Engineer: The starting design is an antibody Fv against a DUF7673 family protein from Gammaproteobacteria.

Target: MATQPNQQSNRKQAQALVRSLVDLAMGDTGAASAAAQVLLSCYDGSSFHLCIRDMCVLDKQHYQAALLLINLRVLDGIEPQELFDDYKLFPKIAERWKDHLHYQVRGNDHG

Starting design: VH: EVKLHQSGAELVNPGASVKISCKAPGYPPKDDYMEWVKQRPGHGLEWIGEIELQKGSPNYNEKFKDKATFTADTSSNTAYMQLSSLTSDDSAVYYCAKNAIIYWGQGTTVTVSS VL: DIELTQSPSSMYASLGERVTITCKASQDIGKDLNWFQQKPGKSPKTLIYHSNKLFDGVPSRFSGSGSGQDYSLIISSLEFEDMGIYYCLQERTSSSTFGGGTKLELK

Here is the predicted structure of the unmutated complex.
Amino acid sequence: MATQPNQQSNRKQAQALVRSLVDLAMGDTGAASAAAQVLLSCYDGSSFHLCIRDMCVLDKQHYQAALLLINLRVLDGIEPQELFDDYKLFPKIAERWKDHLHYQVRGNDHG
Amino acid sequence: EVKLHQSGAELVNPGASVKISCKAPGYPPKDDYMEWVKQRPGHGLEWIGEIELQKGSPNYNEKFKDKATFTADTSSNTAYMQLSSLTSDDSAVYYCAKNAIIYWGQGTTVTVSS
Amino acid sequence: DIELTQSPSSMYASLGERVTITCKASQDIGKDLNWFQQKPGKSPKTLIYHSNKLFDGVPSRFSGSGSGQDYSLIISSLEFEDMGIYYCLQERTSSSTFGGGTKLELK
């Protein structure tokens, strides 16, 4: 797994795409909760559960960012907070959304 | 909503130490920090530092690194702050706070007698 | 450390008046700024987090704005229970900083 210039560029691109989801999650639009559900499910999957319907309100750009993050999490084992220096970023997102999302081990309630 | 409960008021002699507790309900989630704040009478709020509750990893404001020591008991979701070598400047209300300083404890008054 | 400068340090205002309190950061803090109200003998209460998000249960007459280095807390129509001291706080780095406070008194 040699480090190459393209991997550093791909990491910066991944940071930018995941940042776009963070900005959406901290905004006031109707898609904010969907972005938060993707981010927090990748961050702390024991507490937050993503379902496919959550992703249906994302525009194409944010949907593609969500798929990238899911691939990072599933295939590479990279959690989204690892892309950022602010170690409190994801706890802040979680605090904003904890009472509004599919929280805890209730993933079957998304039905 | 997070309710934080702090230990009671302390009246102590100069040069002594005091240990303040702050308990939150339940079990601490991932990357959960308990933060500590000082307020002297007639003064503003001053951040002392924080401790990550699962790892017990403290992070101190440089001003307080030789004054305060943080510990945590993850199973009881309780954080502790010990203040050492007390002087009159340490007489203050001390608060704990959680979740990026959104939820506040009731405060613990420490009075250093002369 | 990031310095926060609150203005004014104290003020008098009349019931129903629009009140604006400012907080200026020494560097860009990316909206990682909270506002608190403290009444005598009480713990601080959170009003606003992330520059402009109203905390649950806080009256809608409170609002926040700002980005970068310049932030404001606004009370659209002052009520008697709004008297107290207001603080800003930044959470951008691994070290948090409070503003010096703004005492709000009834004229």

How does it sit?

Analyst: Every structure and every effect on binding here is a computational prediction, not a measurement. H: and L: mark the binder's heavy and light chains, each numbered sequentially; target residues have no prefix.

H:Glu35, H:Glu50 and L:Glu91 form salt bridges with Lys88, while H:Tyr33, H:Glu50 and L:Ser94 lie against Tyr87. H:Lys30 and H:Asp31 hold Tyr43, H:Asn99 and H:Tyr103 hydrogen-bond to Glu95, and the light chain also reaches Met26, Lys92 and Arg96. Each step is compared with the best design so far, the reference.

Engineer: We begin with H:Y33Q and L:S94E, replacing two residues that rest on Tyr87. Do they hurt or help binding?

Analyst: They are predicted to hurt badly. The variant cannot be placed reliably, so its contacts are unknown. Losing an aromatic ring or adding another acid may be responsible.

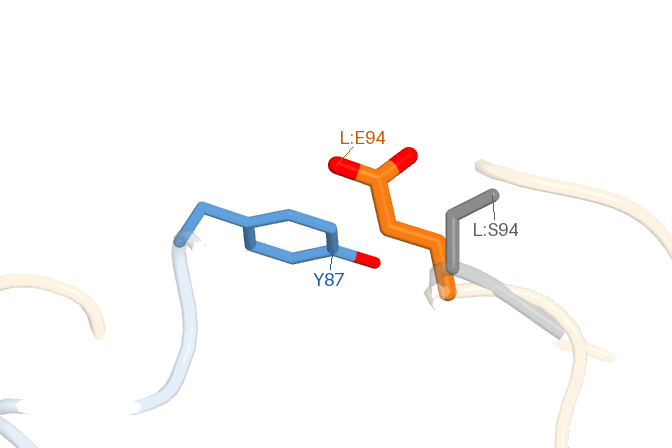
L:S94E near Tyr87, overlaid on the reference pose, with the old side chain gray, the new orange and target residues blue. In every panel, a dashed line is a polar contact in that particular model; the text counts only contacts that most of the models share.

Engineer: Next come L:K53I and L:S94P. The lysine, in CDR-L2, bonds to Met26's backbone, pairs with Asp28 and lies against Arg96; the serine touches Tyr87. In which direction does binding move?

Analyst: Upward, by prediction, and this becomes the reference. L:Ile53 nestles against Met26 and Arg96, and L:Pro94 keeps the Tyr87 contact. Removing a positive charge beside Arg96 may outweigh the lost bonds, and proline may stiffen CDR-L3.

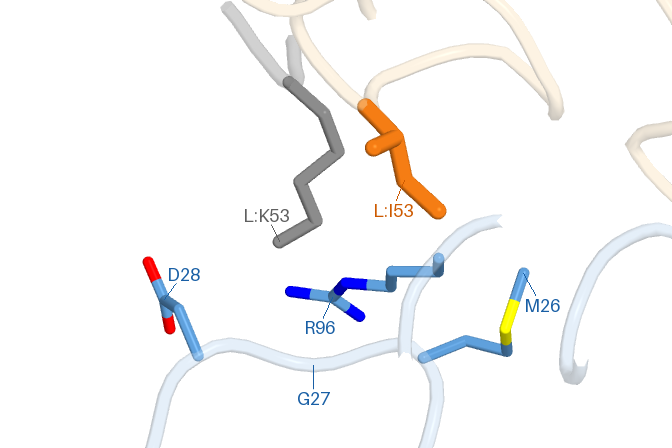
L:K53I with Met26, Asp28 and Arg96.

Engineer: L:D32S replaces an aspartate that bridges to Lys92 and touches Asp86; L:R92L replaces an arginine grazing Asp85 and Asp86. Do they reduce the hold?

Analyst: Yes, the predicted hold falls sharply, and no dependable pose emerges. Losing the bridge, or the positive charge near two target acids, could explain it.

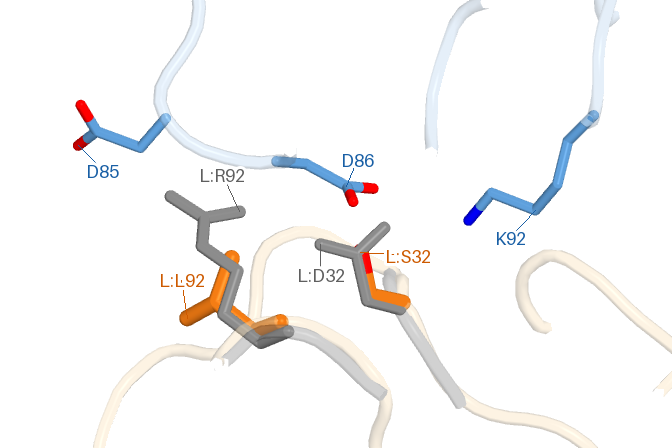
L:D32S and L:R92L overlaid on the reference pose, with Asp85, Asp86 and Lys92.

Engineer: H:N99T changes a CDR-H3 residue bonded to Glu95, and L:G30D a CDR-L1 glycine with no lasting contact. Hurt or help?

Analyst: They help in the prediction, and both carry forward. H:Thr99 rests against Glu95, while L:Asp30 forms a salt bridge with Arg19, plausibly an extra anchor. L:Glu91 also switches from Lys92 back to Lys88.

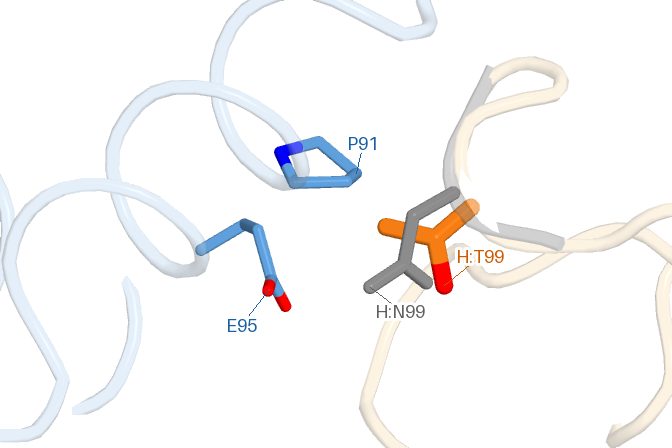
H:N99T with Pro91 and Glu95.

Engineer: H:A100L enlarges an alanine lying against Lys88 and Lys92, and L:P94V replaces the proline on Tyr87. Which way does binding go?

Analyst: Downward, as modelled. Both positions keep their partners, but L:Glu91 loses its bridge to Lys88. Leucine may crowd the lysines, or valine may loosen CDR-L3.

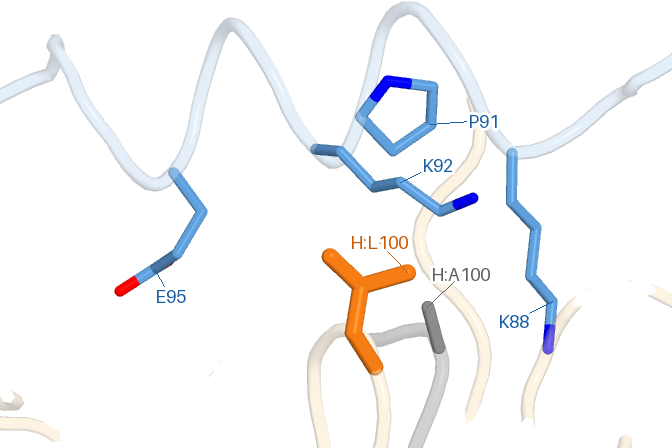
H:A100L among Lys88, Pro91, Lys92 and Glu95.

Engineer: In CDR-H1, H:Y33M replaces the ring touching Tyr87 and Lys88, and H:E35Q neutralizes an acid paired with Lys88. Is the hold reduced?

Analyst: No, the predicted hold is about the same, so the reference stays. Methionine still touches Tyr87, and glutamine hydrogen-bonds to Lys88. With two other acids serving that lysine, a neutral partner seems sufficient.

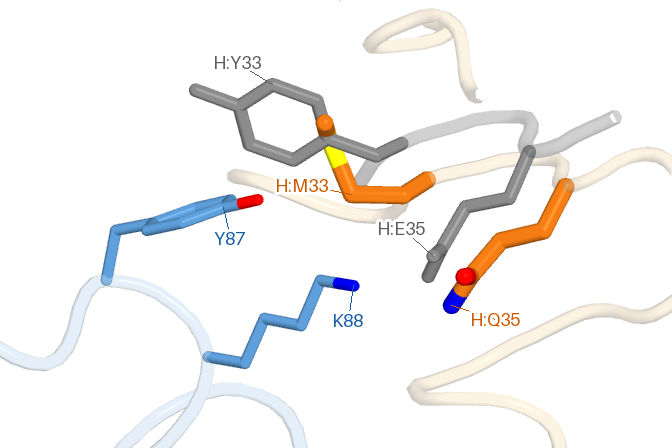
H:Y33M and H:E35Q with Tyr87 and Lys88.

Engineer: L:I53L reshapes the side chain on Met26 and Arg96, and L:S96G removes one brushing Lys88. Do they hurt or help?

Analyst: Neither, by prediction, and they are not kept. Leucine retains only Arg96, glycine has no stable contact, and L:Pro94 leaves Tyr87. New packing against Glu95 by H:Ile102 and L:Tyr49 may compensate.

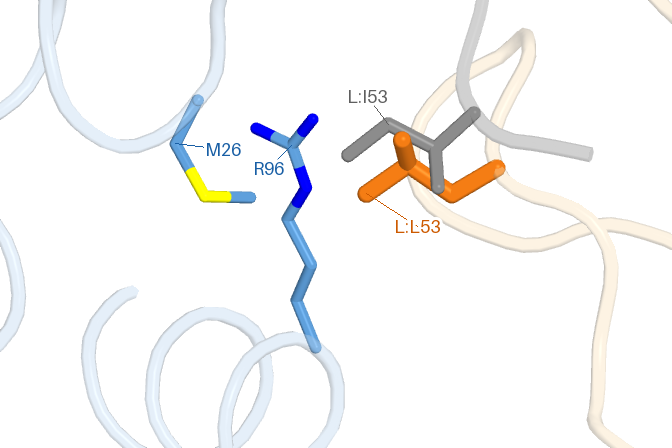
L:I53L with Met26 and Arg96.

Engineer: H:I102T alters a residue skimming Glu95, and L:D32E lengthens the acid that pairs with Lys92 near Asp86. Where do they push binding?

Analyst: Downward, in the model. Threonine makes no steady contact. Glutamate keeps the bridge but presses against Asp86, so repulsion may contribute, as may the loss of isoleucine's nonpolar surface.

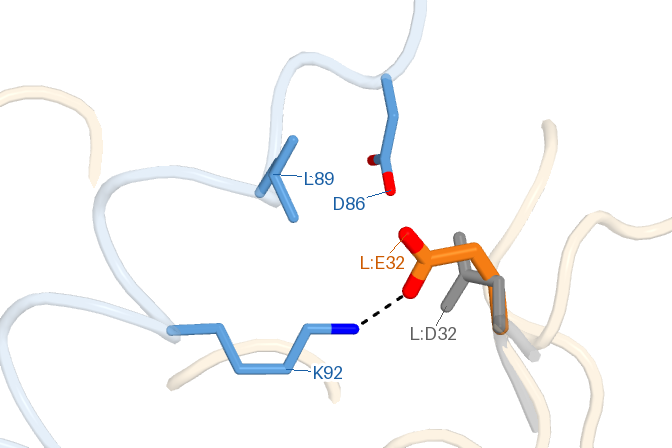
L:D32E with Asp86, Leu89 and Lys92.

Engineer: H:Y33R replaces the tyrosine on Tyr87 and Lys88, and H:T99M the threonine on Glu95. Does the hold weaken?

Analyst: Yes, it is predicted to. Arginine keeps only Tyr87, methionine merely brushes Pro91, Lys92 and Glu95, and hydrogen bonds to Tyr43 and Lys92 disappear elsewhere. A positive charge may be unwelcome near Lys88, or methionine may fit poorly.

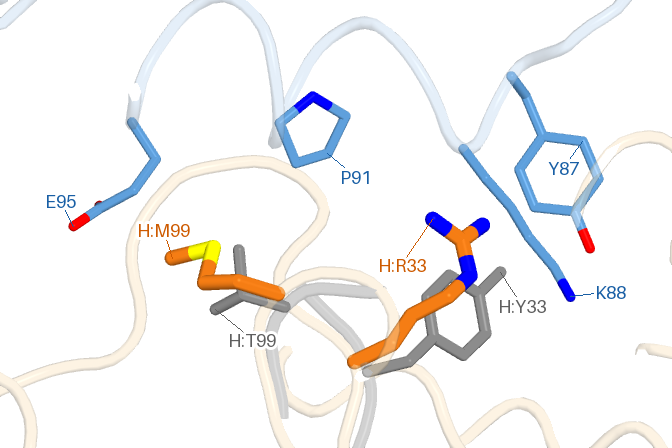
H:Y33R and H:T99M with Tyr87, Lys88, Pro91 and Glu95.

Engineer: H:D31S shortens a residue that bonds to Tyr43 and touches Pro91. H:Y103F takes the hydroxyl off a tyrosine bonded to Glu95. Hurt or help?

Analyst: They are expected to hurt, and the pose shifts. Serine bonds to Tyr43 through its backbone but leaves Pro91, phenylalanine touches Glu95 without bonding, and H:Lys30 loses contacts with Tyr43. The original polar groups may help align the heavy chain.

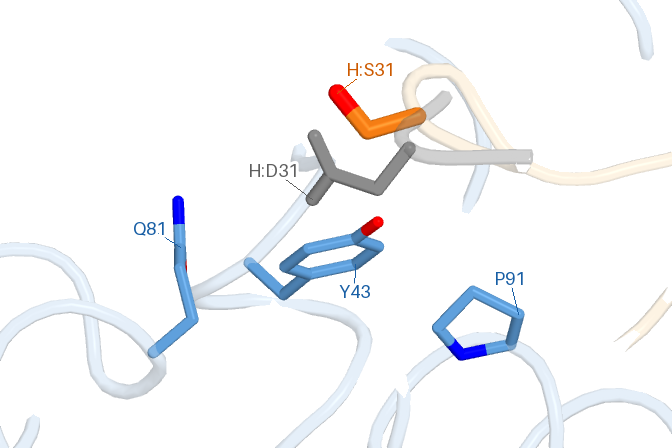
H:D31S with Tyr43, Gln81 and Pro91.

Engineer: H:A100Y puts a ring where alanine meets Lys88 and Lys92, and L:R92T replaces an arginine now paired with Asp86. Which direction does binding take?

Analyst: Downward, as computed. Tyrosine adds Pro91, but threonine has no lasting partner, and hydrogen bonds to Tyr43 and Lys92 go elsewhere. Crowding is again plausible, though the lost salt bridge could matter as much.

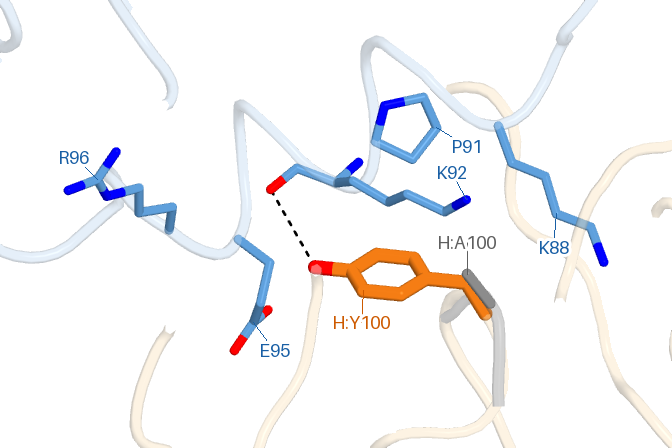
H:A100Y among Lys88, Pro91, Lys92, Glu95 and Arg96.

Engineer: L:H50E and L:I53Y change two residues on Met26; the histidine also bonds to Lys92, and the isoleucine touches Arg96. Do they loosen the hold?

Analyst: Yes, the modelled hold is reduced. Yet glutamate forms a salt bridge with Lys92 and both positions keep their packing partners, so the contacts don't explain it.

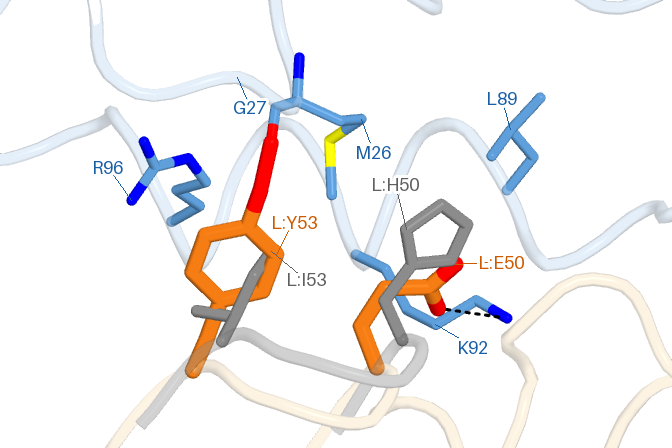
L:H50E and L:I53Y with Met26, Lys92 and Arg96.

Engineer: L:D32A removes the acid paired with Lys92 beside Asp86, and L:E91N one paired with Lys88. Does that hurt or help?

Analyst: It is predicted to help, giving a new reference. Both new residues only graze the target, while L:Tyr49 and L:His50 settle against Lys92 and H:Ile102 against Glu95. Less negative charge near Asp86 and closer packing probably outweigh the bridges, since both lysines have other partners.

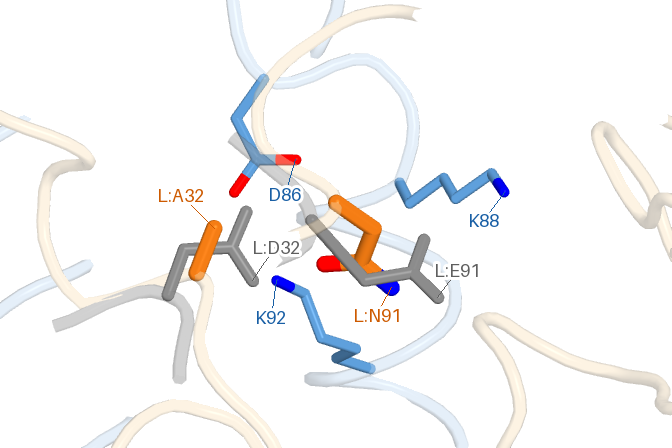
L:E91N and L:D32A with Asp86, Lys88 and Lys92.

Engineer: H:N59M changes a CDR-H2 residue brushing Tyr87, and L:A32N the alanine just reaching Asp86 and Lys92. Which way does binding move?

Analyst: Nowhere much in the prediction, so the reference stands. Asparagine hydrogen-bonds to Asp86 and Lys92, while methionine finds no steady partner. Any gain may be offset as L:Asp30 nears Asp86 and H:Tyr33 leaves Lys88.

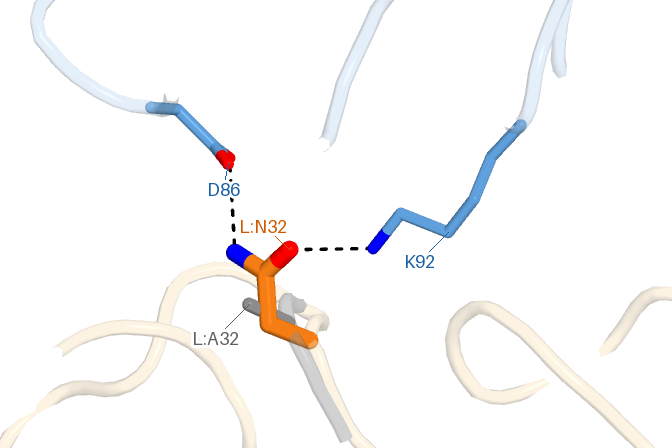
L:A32N with Asp86 and Lys92.

Engineer: H:I102T replaces the isoleucine now resting on Glu95, and L:D30G the aspartate paired with Arg19. Is the hold reduced?

Analyst: Yes, the predicted hold drops steeply. Neither new residue keeps a stable contact, and L:Tyr49 lets go of Arg96. Giving up two separate footholds together probably accounts for the size of the fall.

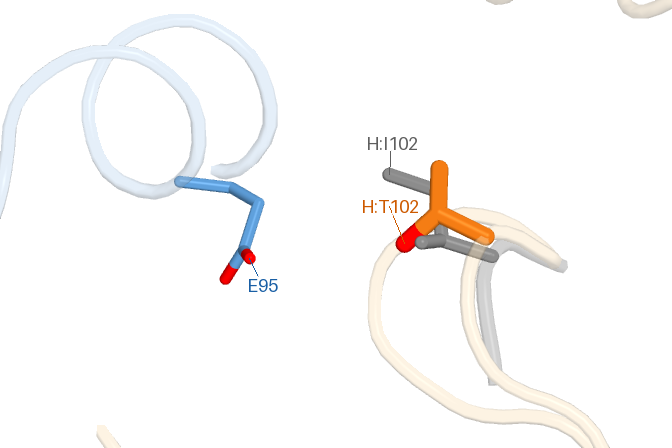
H:I102T with Glu95.

Engineer: L:D30N neutralizes the partner of Arg19, and L:F55L replaces a ring skimming Glu95. Hurt or help?

Analyst: They hurt, as modelled. Asparagine scarcely reaches Arg19, leucine has no lasting contact, and L:Asp56 loses a bridge to Lys98. This fits a role for the charge on L:Asp30, although that residue is never changed alone.

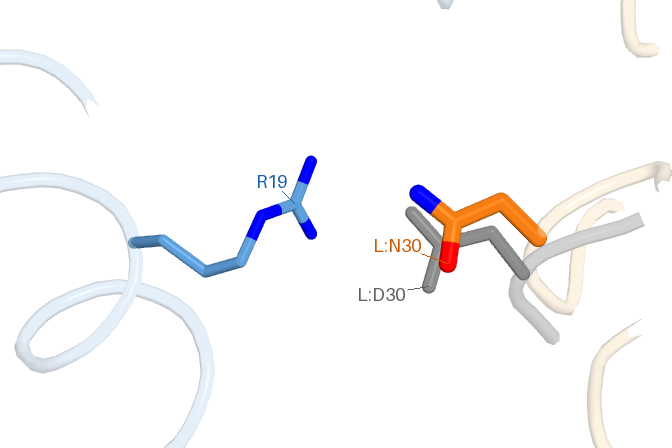
L:D30N with Arg19.

Engineer: L:Y49E replaces a framework tyrosine that lies on Lys92 and Arg96 and bonds to the latter's backbone. L:I53V trims the residue on Met26 and Arg96. Where does binding go?

Analyst: Downward, by prediction. Glutamate makes only glancing contact, valine keeps just Met26, and H:Tyr103 loses its bond to Glu95. Lysine and arginine have long nonpolar stems, and covering them here seems more useful than offering an opposite charge.

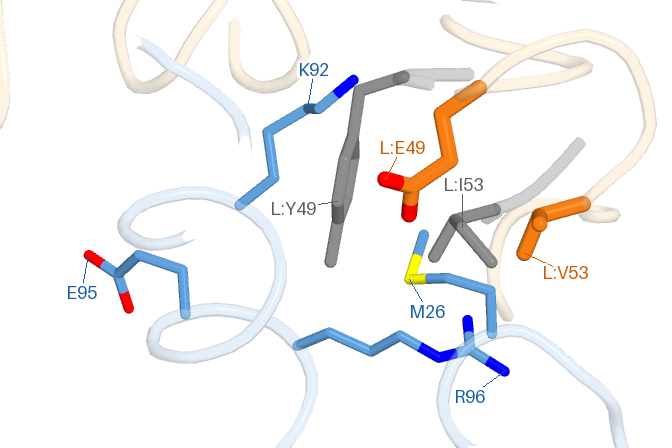
L:Y49E and L:I53V with Met26, Lys92, Glu95 and Arg96.

Engineer: H:D31S replaces the aspartate on Tyr43 and Pro91, this time with H:Y103Q, replacing the ring that touches and bonds to Glu95. Does the hold weaken?

Analyst: Yes, the computed hold is weaker. Serine hardly reaches either partner, and glutamine keeps the hydrogen bond without the packing. Tyrosine may be useful for supplying both, but H:D31S accompanies both of its replacements and could explain both declines.

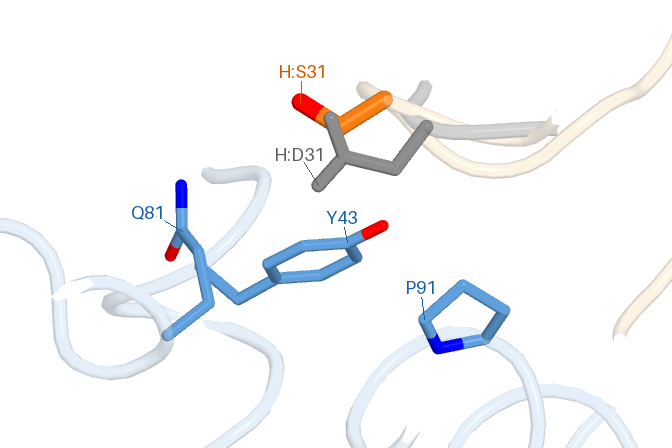
H:D31S beside Tyr43, Gln81 and Pro91.

Engineer: Which design is best overall?

Analyst: The one carrying H:N99T, L:G30D, L:D32A, L:K53I, L:E91N and L:S94P. It is predicted to bind far better than the start, with a confidently modelled interface.

Final design: VH: EVKLHQSGAELVNPGASVKISCKAPGYPPKDDYMEWVKQRPGHGLEWIGEIELQKGSPNYNEKFKDKATFTADTSSNTAYMQLSSLTSDDSAVYYCAKTAIIYWGQGTTVTVSS VL: DIELTQSPSSMYASLGERVTITCKASQDIDKALNWFQQKPGKSPKTLIYHSNILFDGVPSRFSGSGSGQDYSLIISSLEFEDMGIYYCLQNRTPSSTFGGGTKLELK

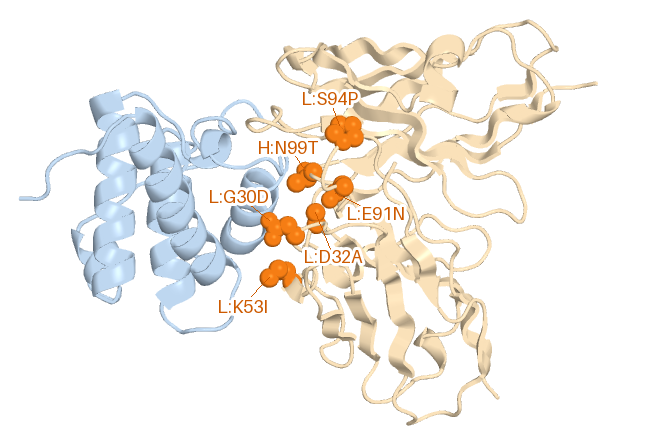
The final complex, with the target pale blue, the binder pale orange and side chains that differ from the start as orange spheres.

Engineer: What does this target want from a binder?

Analyst: The mutations come in pairs, so individual roles are inferences. The predictions favor a core around Tyr87 and Lys88, with H:Glu50 and H:Glu35 as polar partners and H:Tyr33 and L:Pro94 for packing; H:Met33 with H:Gln35 is tolerated. They favor aromatic or nonpolar cover for Met26, Lys92 and Arg96 from L:Tyr49, L:His50 and L:Ile53, and for Glu95 from H:Ile102 and H:Tyr103. Further out, they favor H:Lys30 and H:Asp31 bonding to Tyr43, acidic L:Asp30 facing Arg19, and basic L:Arg92 beside Asp86.

They disfavor bulk in place of H:Ala100, positive charge in place of H:Tyr33 or L:Ile53, and acids in place of L:Tyr49 or L:His50. Near Asp86 they prefer neutral L:Ala32 and L:Asn91 to a pair of acids, even at the cost of salt bridges.